The target is small ribosomal subunit protein bS6, from unclassified Marinitoga.

Target sequence: MKERIYEVMFIVSPELSEENRNNEVEKVKNWIEEKVGGEIQHWERWGMRKLAYRTHQGYTEGDYTWGIFKATPDKVNALDGLFRINSQNTFRWQVFRREDLEKAEKIKQKKVEENKEVVVEEPVNSEE

Starting binder: DELEEFARFFSEEEFEKAKEIFYRILKENGGKPSPELIRRAIDEAREELGLDDIMLLARFFSRLFYAALLQ

Here is the predicted structure of the unmutated complex.
């Protein structure tokens, strides 16, 4: 199964204490690593920020986390179910496929393979 | 440009000013991209331009961040 690159962002409830929000962030990270089998590339806690709109729960702020991970697409679908079950604590989330990063990795990988095979052949403007 | 998909969410002025914010922050960081720059750019775009959609801004600035990182 081909791995893909995903960007995740989620918002933890401001009703939770700082310690409990930290625990929720670690819980989501563990879902990605252990249940999805994903490999975290970047993970950044951005912290409490004002929301653009008041939520139906009445929240005006939330605790933001951003990340990039690699995973197979069939396993990433399970992540949405985990967020839905936990929506009291993590009340908003987004997961987007990052095809641009996949493309960039392919170009990088092709370049490495060409160096292995083409040490004798110079790349640019070769008269093959 | 890979950023053209965001054109329908920003005015031309907002689009250009948001890019300027990111590249100024990058220059202030010695031209060295770091994931923190995404967060900083979001915060400044909200303050300076009144752009409030953090989720949309994250998608936009992460594209700029990775373009700089992968050079």
């Amino acid at each position: 199964m081909k791995e893909r690159i995903y960007e995740v962002m989620f918002i933890v409830s401001p009703e939770l204490s700082e310690e409990n929000r930290n625990n929720e962030v670690e819980k989501v990270k563990n879902w990605i690593e252990e249940k999805v089998g994903g490999e975290i590339q970047h993970w950044e806690r951005w912290g409490m920020r004002k929301l653009a709109y008041r939520t139906h729960q009445g929240y005006t702020e939330g605790d933001y986390t951003w990340g990039i991970f690699k995973a197979t697409p069939d396993k990433v679908n399970a992540l949405d179910g985990l967020f839905r079950i936990n929506s009291q604590n993590t009340f908003r989330w987004q997961v987007f496929r990052r095809e641009d990063l996949e493309k960039a990795e392919k170009i990088k990988q092709k370049k490495v393979e060409e160096n292995k095979e083409v040490v004798v052949e110079e790349p640019v403007n070769s008269e093959e | 440009d890979e950023l053209e998909e965001f054109a329908r969410f920003f005015s031309e002025e907002e689009f250009e000013k948001a890019k300027e914010i990111f590249y100024r922050i990058l220059k202030e960081n010695g031209g060295k991209p770091s994931p923190e720059l995404i967060r900083r750019a979001i915060d400044e775009a909200r303050e300076e331009l009144g752009l409030d959609d953090i989720m949309l801004l994250a998608r936009f600035f992460s594209r700029l961040f990775y373009a700089a990182l992968l050079q």

The structures and binding outcomes here are all predictions, with no measurements behind them.

The D43N+F65I mutant is predicted to engage the target far less strongly than the starting binder, our parent sequence. In the parent, Asp43 on helix 3 forms a salt bridge with the target's Arg49, and Phe65 on helix 4 rests against the target's His42. Losing the charge or the ring could matter, but the mutant cannot be placed reliably enough to tell.

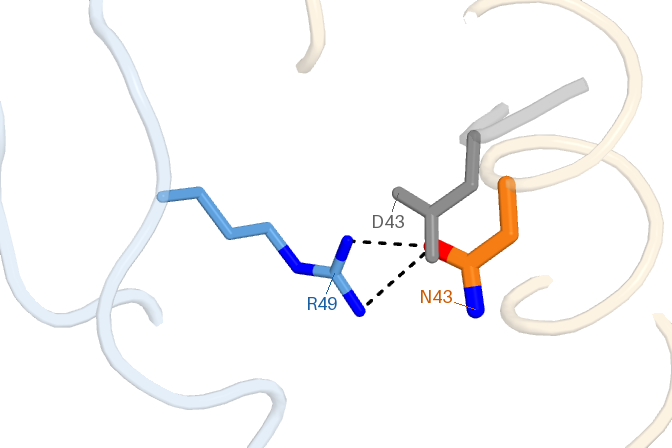
D43N near target Arg49, with the old side chain in gray, the new one in orange and target residues in blue. Dashes in these pictures mark polar contacts in a single prediction; some don't hold up in repeat predictions, and the text doesn't count them.

Mutant E2R+P35K, modelled against the target, shows a large loss in affinity. The binder's Glu2 sits in a loop near the target's Asp100, so arginine might ease a repulsion. Pro35, on binder helix 3, leans on the target's Glu44, and lysine trades its rigid ring for a flexible chain. Both new charges look complementary, yet no convincing complex emerges.

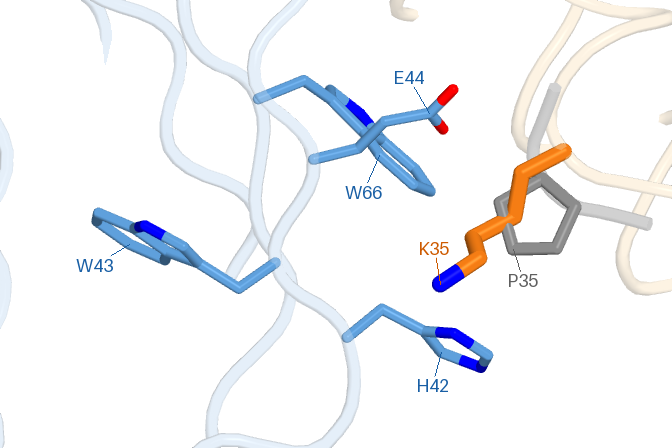
P35K beside target His42, Trp43, Glu44 and Trp66.

If A58K+L69F is made, binding is expected to be much poorer. Both sites lie on binder helix 4, where Ala58 nestles against the target's Met9 and Trp46 and Leu69 only grazes its His42. A long, charged lysine probably fits badly in alanine's hydrophobic niche, although the mutant's position is uncertain and Phe69 may contribute.

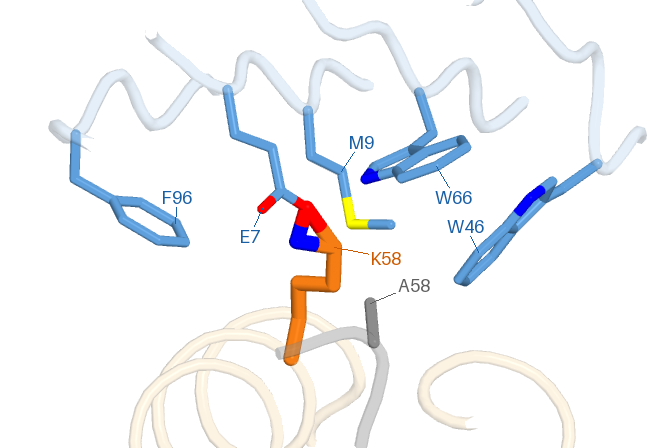
A58K among target Glu7, Met9, Trp46, Trp66 and Phe96.

Basically, R63G+F65L pushes predicted binding downward. Arg63, on binder helix 4, makes a salt bridge with the target's Asp100 despite the like charge of target Arg98 nearby. Glycine gives this up, and Leu65 lets go of target His42. Elsewhere, binder Arg39 pairs with target Glu44 and binder Ile54 reaches target Met9, apparently without making up the difference.

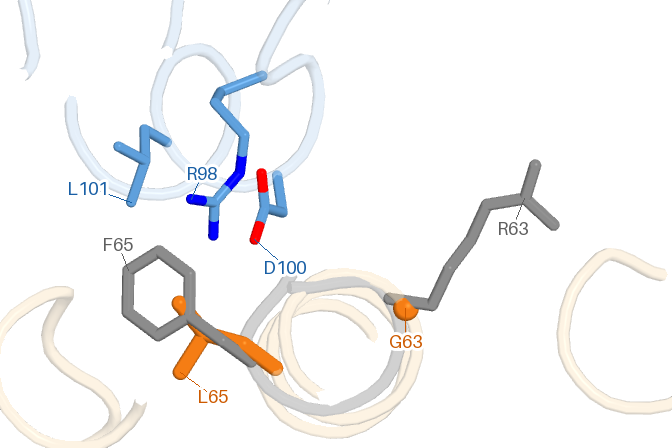
R63G+F65L near target Arg98, Asp100 and Leu101, with the old binder laid onto the new pose.

Judged against the parent sequence, the P35K+Y66W mutant's modelled hold on the target is far looser. Tyr66, on binder helix 4, lies against the target's His42, Trp66, Ile68 and Leu101 and hydrogen-bonds to that histidine. Tryptophan may be too bulky here, but the proline is also gone again, and there is no dependable structure to consult.

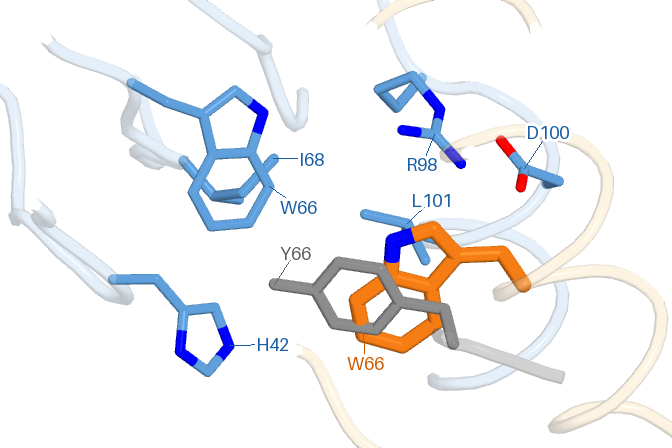
Y66W among target His42, Trp66, Ile68 and Leu101.

The I54L+L69E mutant is computed to engage the target much more weakly than the parent sequence. Ile54, on binder helix 4, fits against the target's Arg49 and Tyr64. Leucine is similarly greasy but branches differently, while Glu69 puts a charge at the interface's edge. With no settled placement for the mutant, either could be responsible.

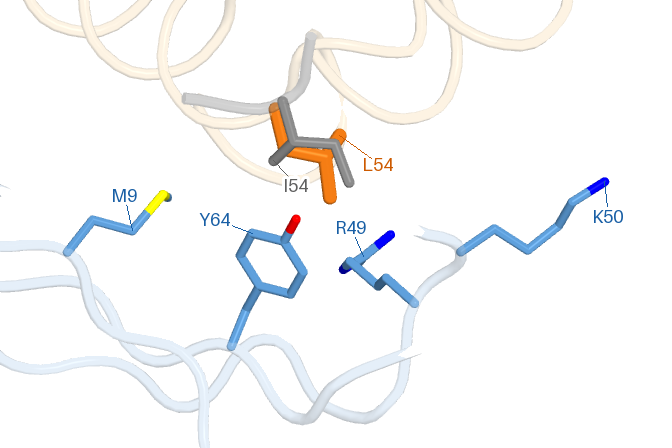
I54L beside target Met9, Arg49, Lys50 and Tyr64.

For D43M+Y66W, the prediction is a steep loss in affinity. Methionine cannot keep binder Asp43's salt bridge to target Arg49, and tryptophan again enlarges the ring at binder position 66. How this mutant would sit is unclear, so the contacts cannot apportion the loss.

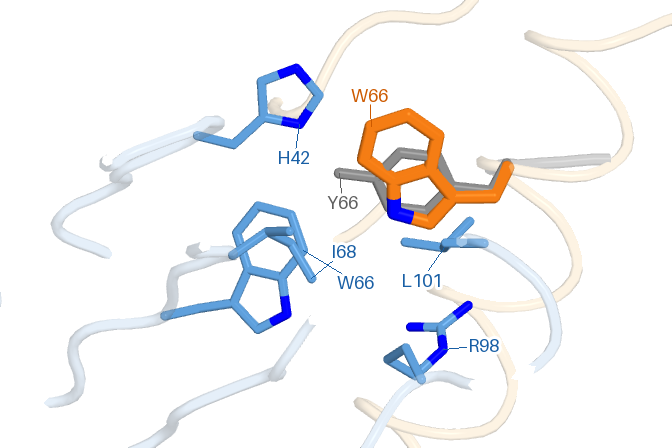
Y66W laid onto the earlier design's pose, near target His42, Trp66, Ile68 and Leu101.

With R46A+L70N, binding is expected to be comparable, and the parent sequence stays. Alanine removes the hydrogen bond from Arg46, on binder helix 3, to the backbone of target Lys50, and binder Ile54 slips off target Arg49. On helix 4, where Leu70 only brushes the target, Asn70 meets target Ala104 and hydrogen-bonds to target Lys108. The gains and losses may simply cancel.

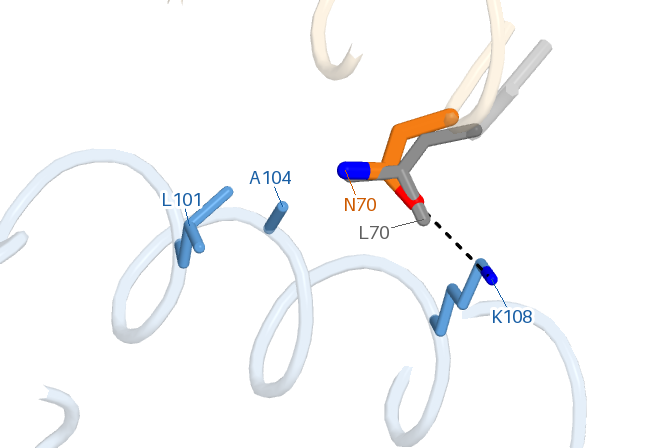
L70N beside target Leu101, Ala104 and Lys108.

Y66W+L69R pushes computed binding down. The binder's new tryptophan still touches the target's Trp66 and Leu101, but loses its Ile68 and His42, hydrogen bond included. Arg69 finds no lasting partner. Every mutant carrying Y66W has fallen behind, which suggests the larger ring fits poorly, though it always comes with another substitution.

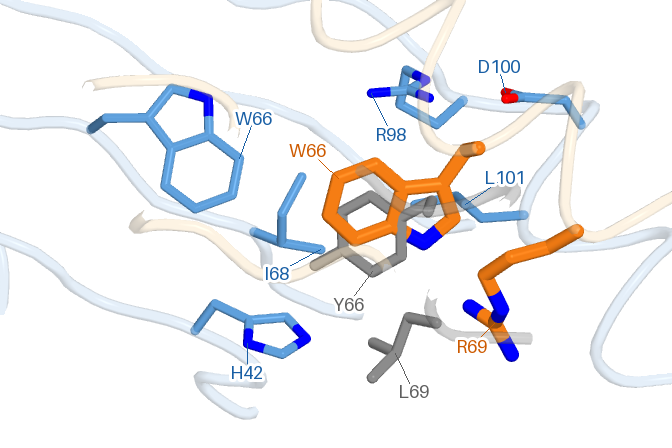
Y66W+L69R near target His42, Trp66, Ile68 and Leu101.

Compared with the parent sequence, the Y23E+Y66F mutant's predicted hold is firmer. Binder Phe66 keeps the packing against target His42, Trp66, Ile68 and Leu101 without the hydrogen bond, so this largely hydrophobic patch seems content with a plain ring. Position 23, on binder helix 2, has no stable contact before or after, though an indirect contribution is possible. Both substitutions join the parent sequence.

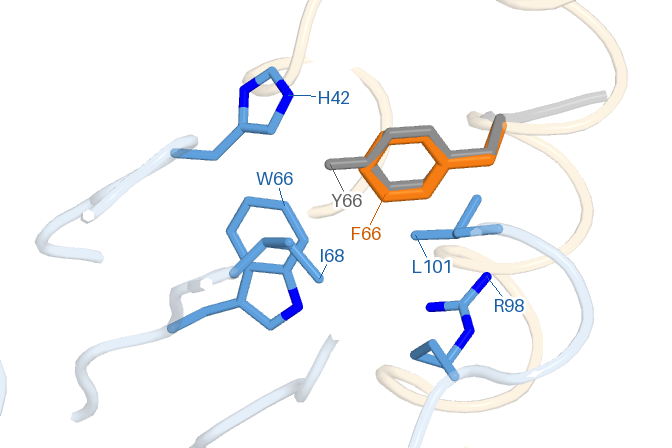
Y66F among target His42, Trp66, Ile68 and Leu101.

The M55F+L70Y mutant is predicted to engage the target more strongly than this new parent. Met55, on binder helix 4, lies across the target's strand residues Met9, Ile11, Arg92, Trp93 and Gln94. Phenylalanine keeps those neighbours and adds target Tyr64, although a backbone hydrogen bond to Gln94 disappears. Binder Tyr70 settles against target Ala104, which leucine only skims. Either ring may improve the packing, and both are carried forward.

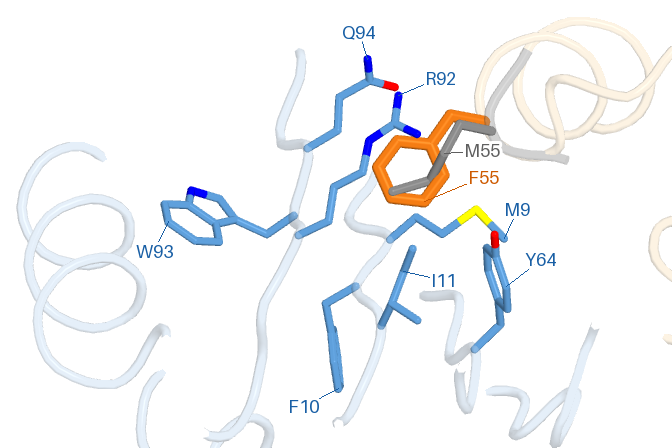
M55F against target Met9, Ile11, Tyr64, Arg92, Trp93 and Gln94.

Mutant P35Y+I54N, modelled with the target, suffers a large loss in affinity. Tyrosine replaces the compact binder proline next to target Glu44, and a polar amide replaces the hydrocarbon that binder Ile54 presses against target Arg49 and Tyr64. Either could spoil the fit, but no trustworthy arrangement is found to show how.

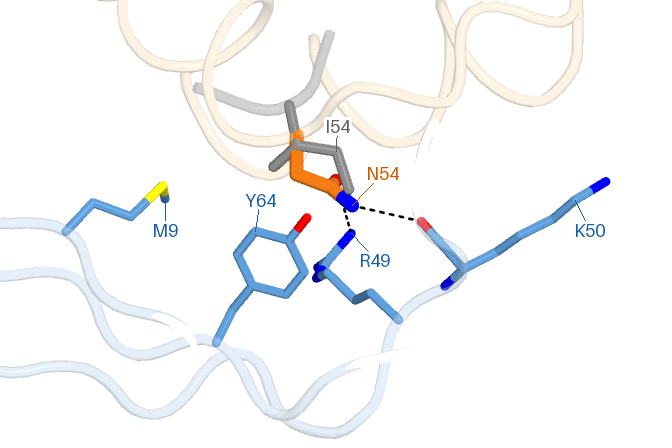
I54N beside target Met9, Arg49, Lys50 and Tyr64.

If D43E+R46Q is made, binding is expected to be poorer. Binder Glu43 preserves the salt bridge to target Arg49, but Gln46 hardly reaches target Lys50 and loses the backbone hydrogen bond. Further along the helix, binder Pro35 moves from the target's Glu44 to its His42 and Trp66, and binder Glu36 gains a backbone hydrogen bond with that Glu44. The lost bond at Lys50 is a plausible cost, though removing it was tolerated alongside L70N.

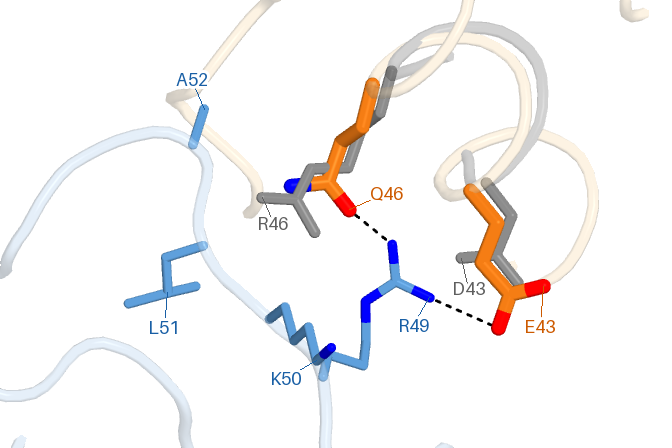
D43E+R46Q near target Arg49, Lys50, Leu51 and Ala52.

Put simply, F55L+Y70F drives predicted binding sharply downward. Binder Leu55 retains the target's Met9 and Gln94 but no longer reaches its Ile11, Tyr64, Arg92 or Trp93. Binder Phe70 still rests on target Ala104. The shrunken footprint at position 55 is the more visible explanation, but the missing hydroxyl at 70 may count too.

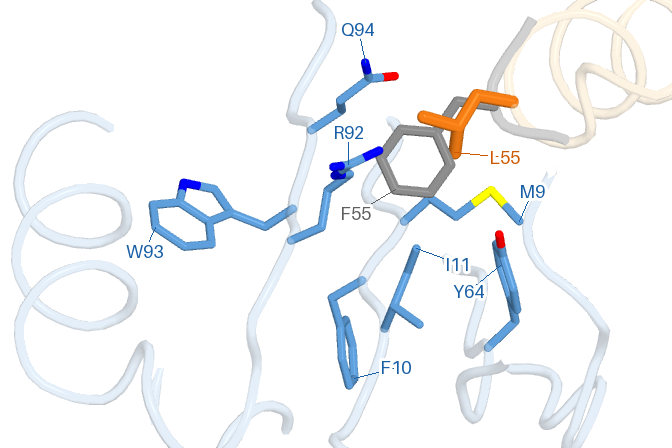
F55L against target Met9, Ile11, Tyr64, Arg92, Trp93 and Gln94.

Set against the parent sequence, the I38L+Y70F mutant's computed grip is much looser. On binder helix 3, Leu38 touches target Trp46 and Trp66 just as isoleucine does, while binder Phe70 shifts from the target's Ala104 to its Leu101. These modest contact changes do not explain so large a drop.

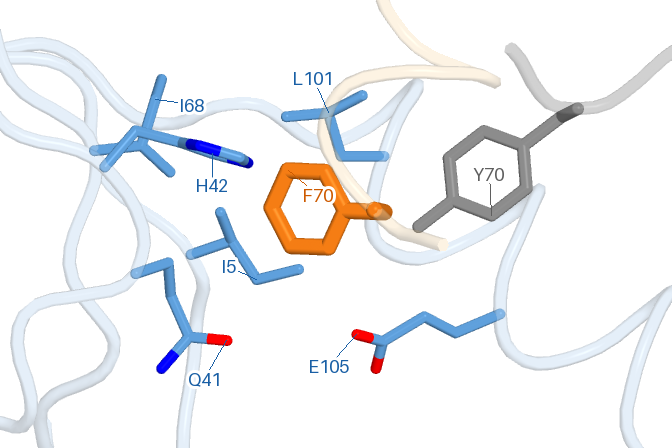
Y70F near target His42, Ile68, Leu101 and Glu105, with the old binder laid onto the new pose.

The D52L+I54R mutant is predicted to engage the target far less strongly than the parent sequence. Asp52, in a binder loop, touches target Ala52, and leucine removes its charge. Arginine at binder position 54 would bring a positive charge next to target Arg49. Repulsion is a reasonable guess, but the mutant's docking is too uncertain to confirm it.

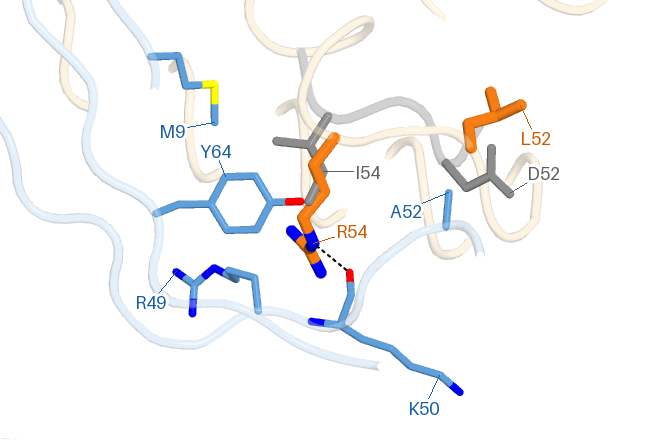
D52L+I54R near target Met9, Arg49, Lys50, Ala52 and Tyr64.

For I38V+F55Y, the computed result is a heavy loss in affinity. The binder's shorter Val38 keeps target Trp46 but loses target Trp66, and Tyr55 loses target Tyr64 and Trp93, perhaps because its hydroxyl is awkward to accommodate. Other contacts reshuffle: binder Ala58 leaves target Met9 and binder Ser62 drops its hydrogen bond to target Glu7, while binder Arg39 gains a salt bridge with target Glu44.

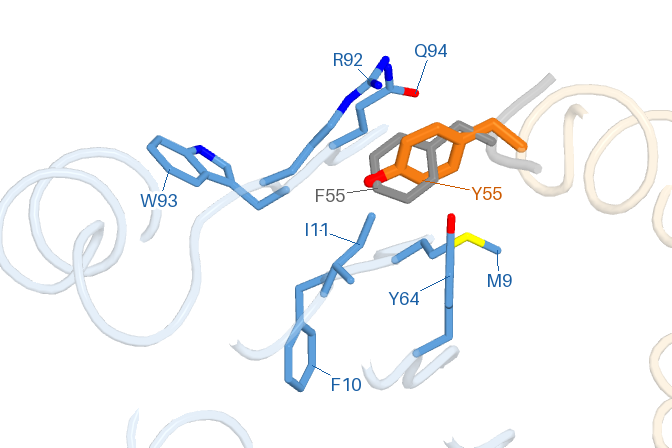
F55Y against target Met9, Ile11, Tyr64, Arg92, Trp93 and Gln94.

With E36K+E44A, binding is expected to be better. Neither of these glutamates on binder helix 3 has a regular partner in the parent. Lys36 now forms a salt bridge with the target's Glu44, and neighbouring Pro35 moves off that residue onto target His42 and Trp66. The new charge pair is the likeliest reason, though the binder's Ala44, which stays clear of the target, could help by favoring a helix. Both substitutions are kept.

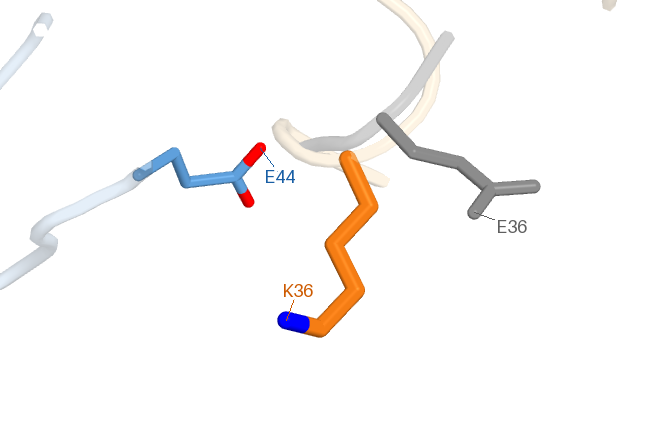
E36K beside target Glu44.

The best design overall is therefore Y23E+E36K+E44A+M55F+Y66F+L70Y, with a confidently modelled interface and predicted binding far better than the start.

Final binder: DELEEFARFFSEEEFEKAKEIFERILKENGGKPSPKLIRRAIDAAREELGLDDIFLLARFFSRLFFAALYQ

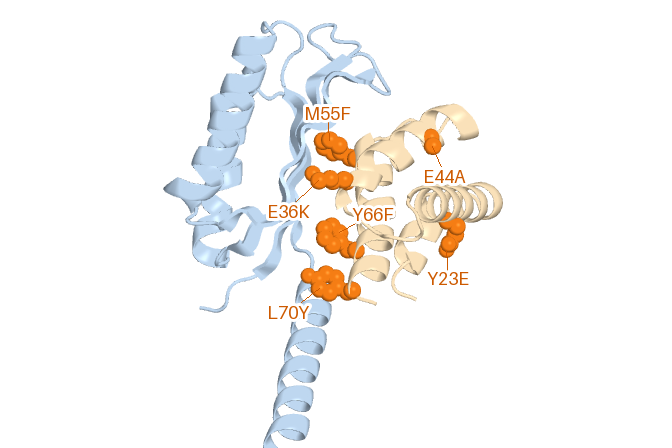
The whole final complex, with the target in pale blue, the binder in pale orange and side chains that differ from the start as orange spheres.

For this target, the predictions favor closely fitted hydrophobic side chains on helices 3 and 4, laid over the target's strands. Phenylalanine suits binder position 55, spanning the patch around target Met9, Ile11 and Tyr64, and position 66, against target His42, Trp66, Ile68 and Leu101. Tyrosine suits position 70, where it finally meets the target's helical Leu101, Ala104 and Glu105. The favored binder also keeps Pro35, isoleucines at 38 and 54, and a small Ala58.

Around that core, the predictions favor complementary charges: binder Lys36 with target Glu44, binder Asp43 with target Arg49, and binder Arg63 with target Asp100, along with binder Arg46 reaching the backbone of target Lys50. They disfavor designs carrying tryptophan at 66, leucine or tyrosine at 55, phenylalanine at 70, lysine at 58, or the replacements tried at 35, 38, 54 and 65. Every substitution arrives with a partner, so each of these preferences is an inference from pairs.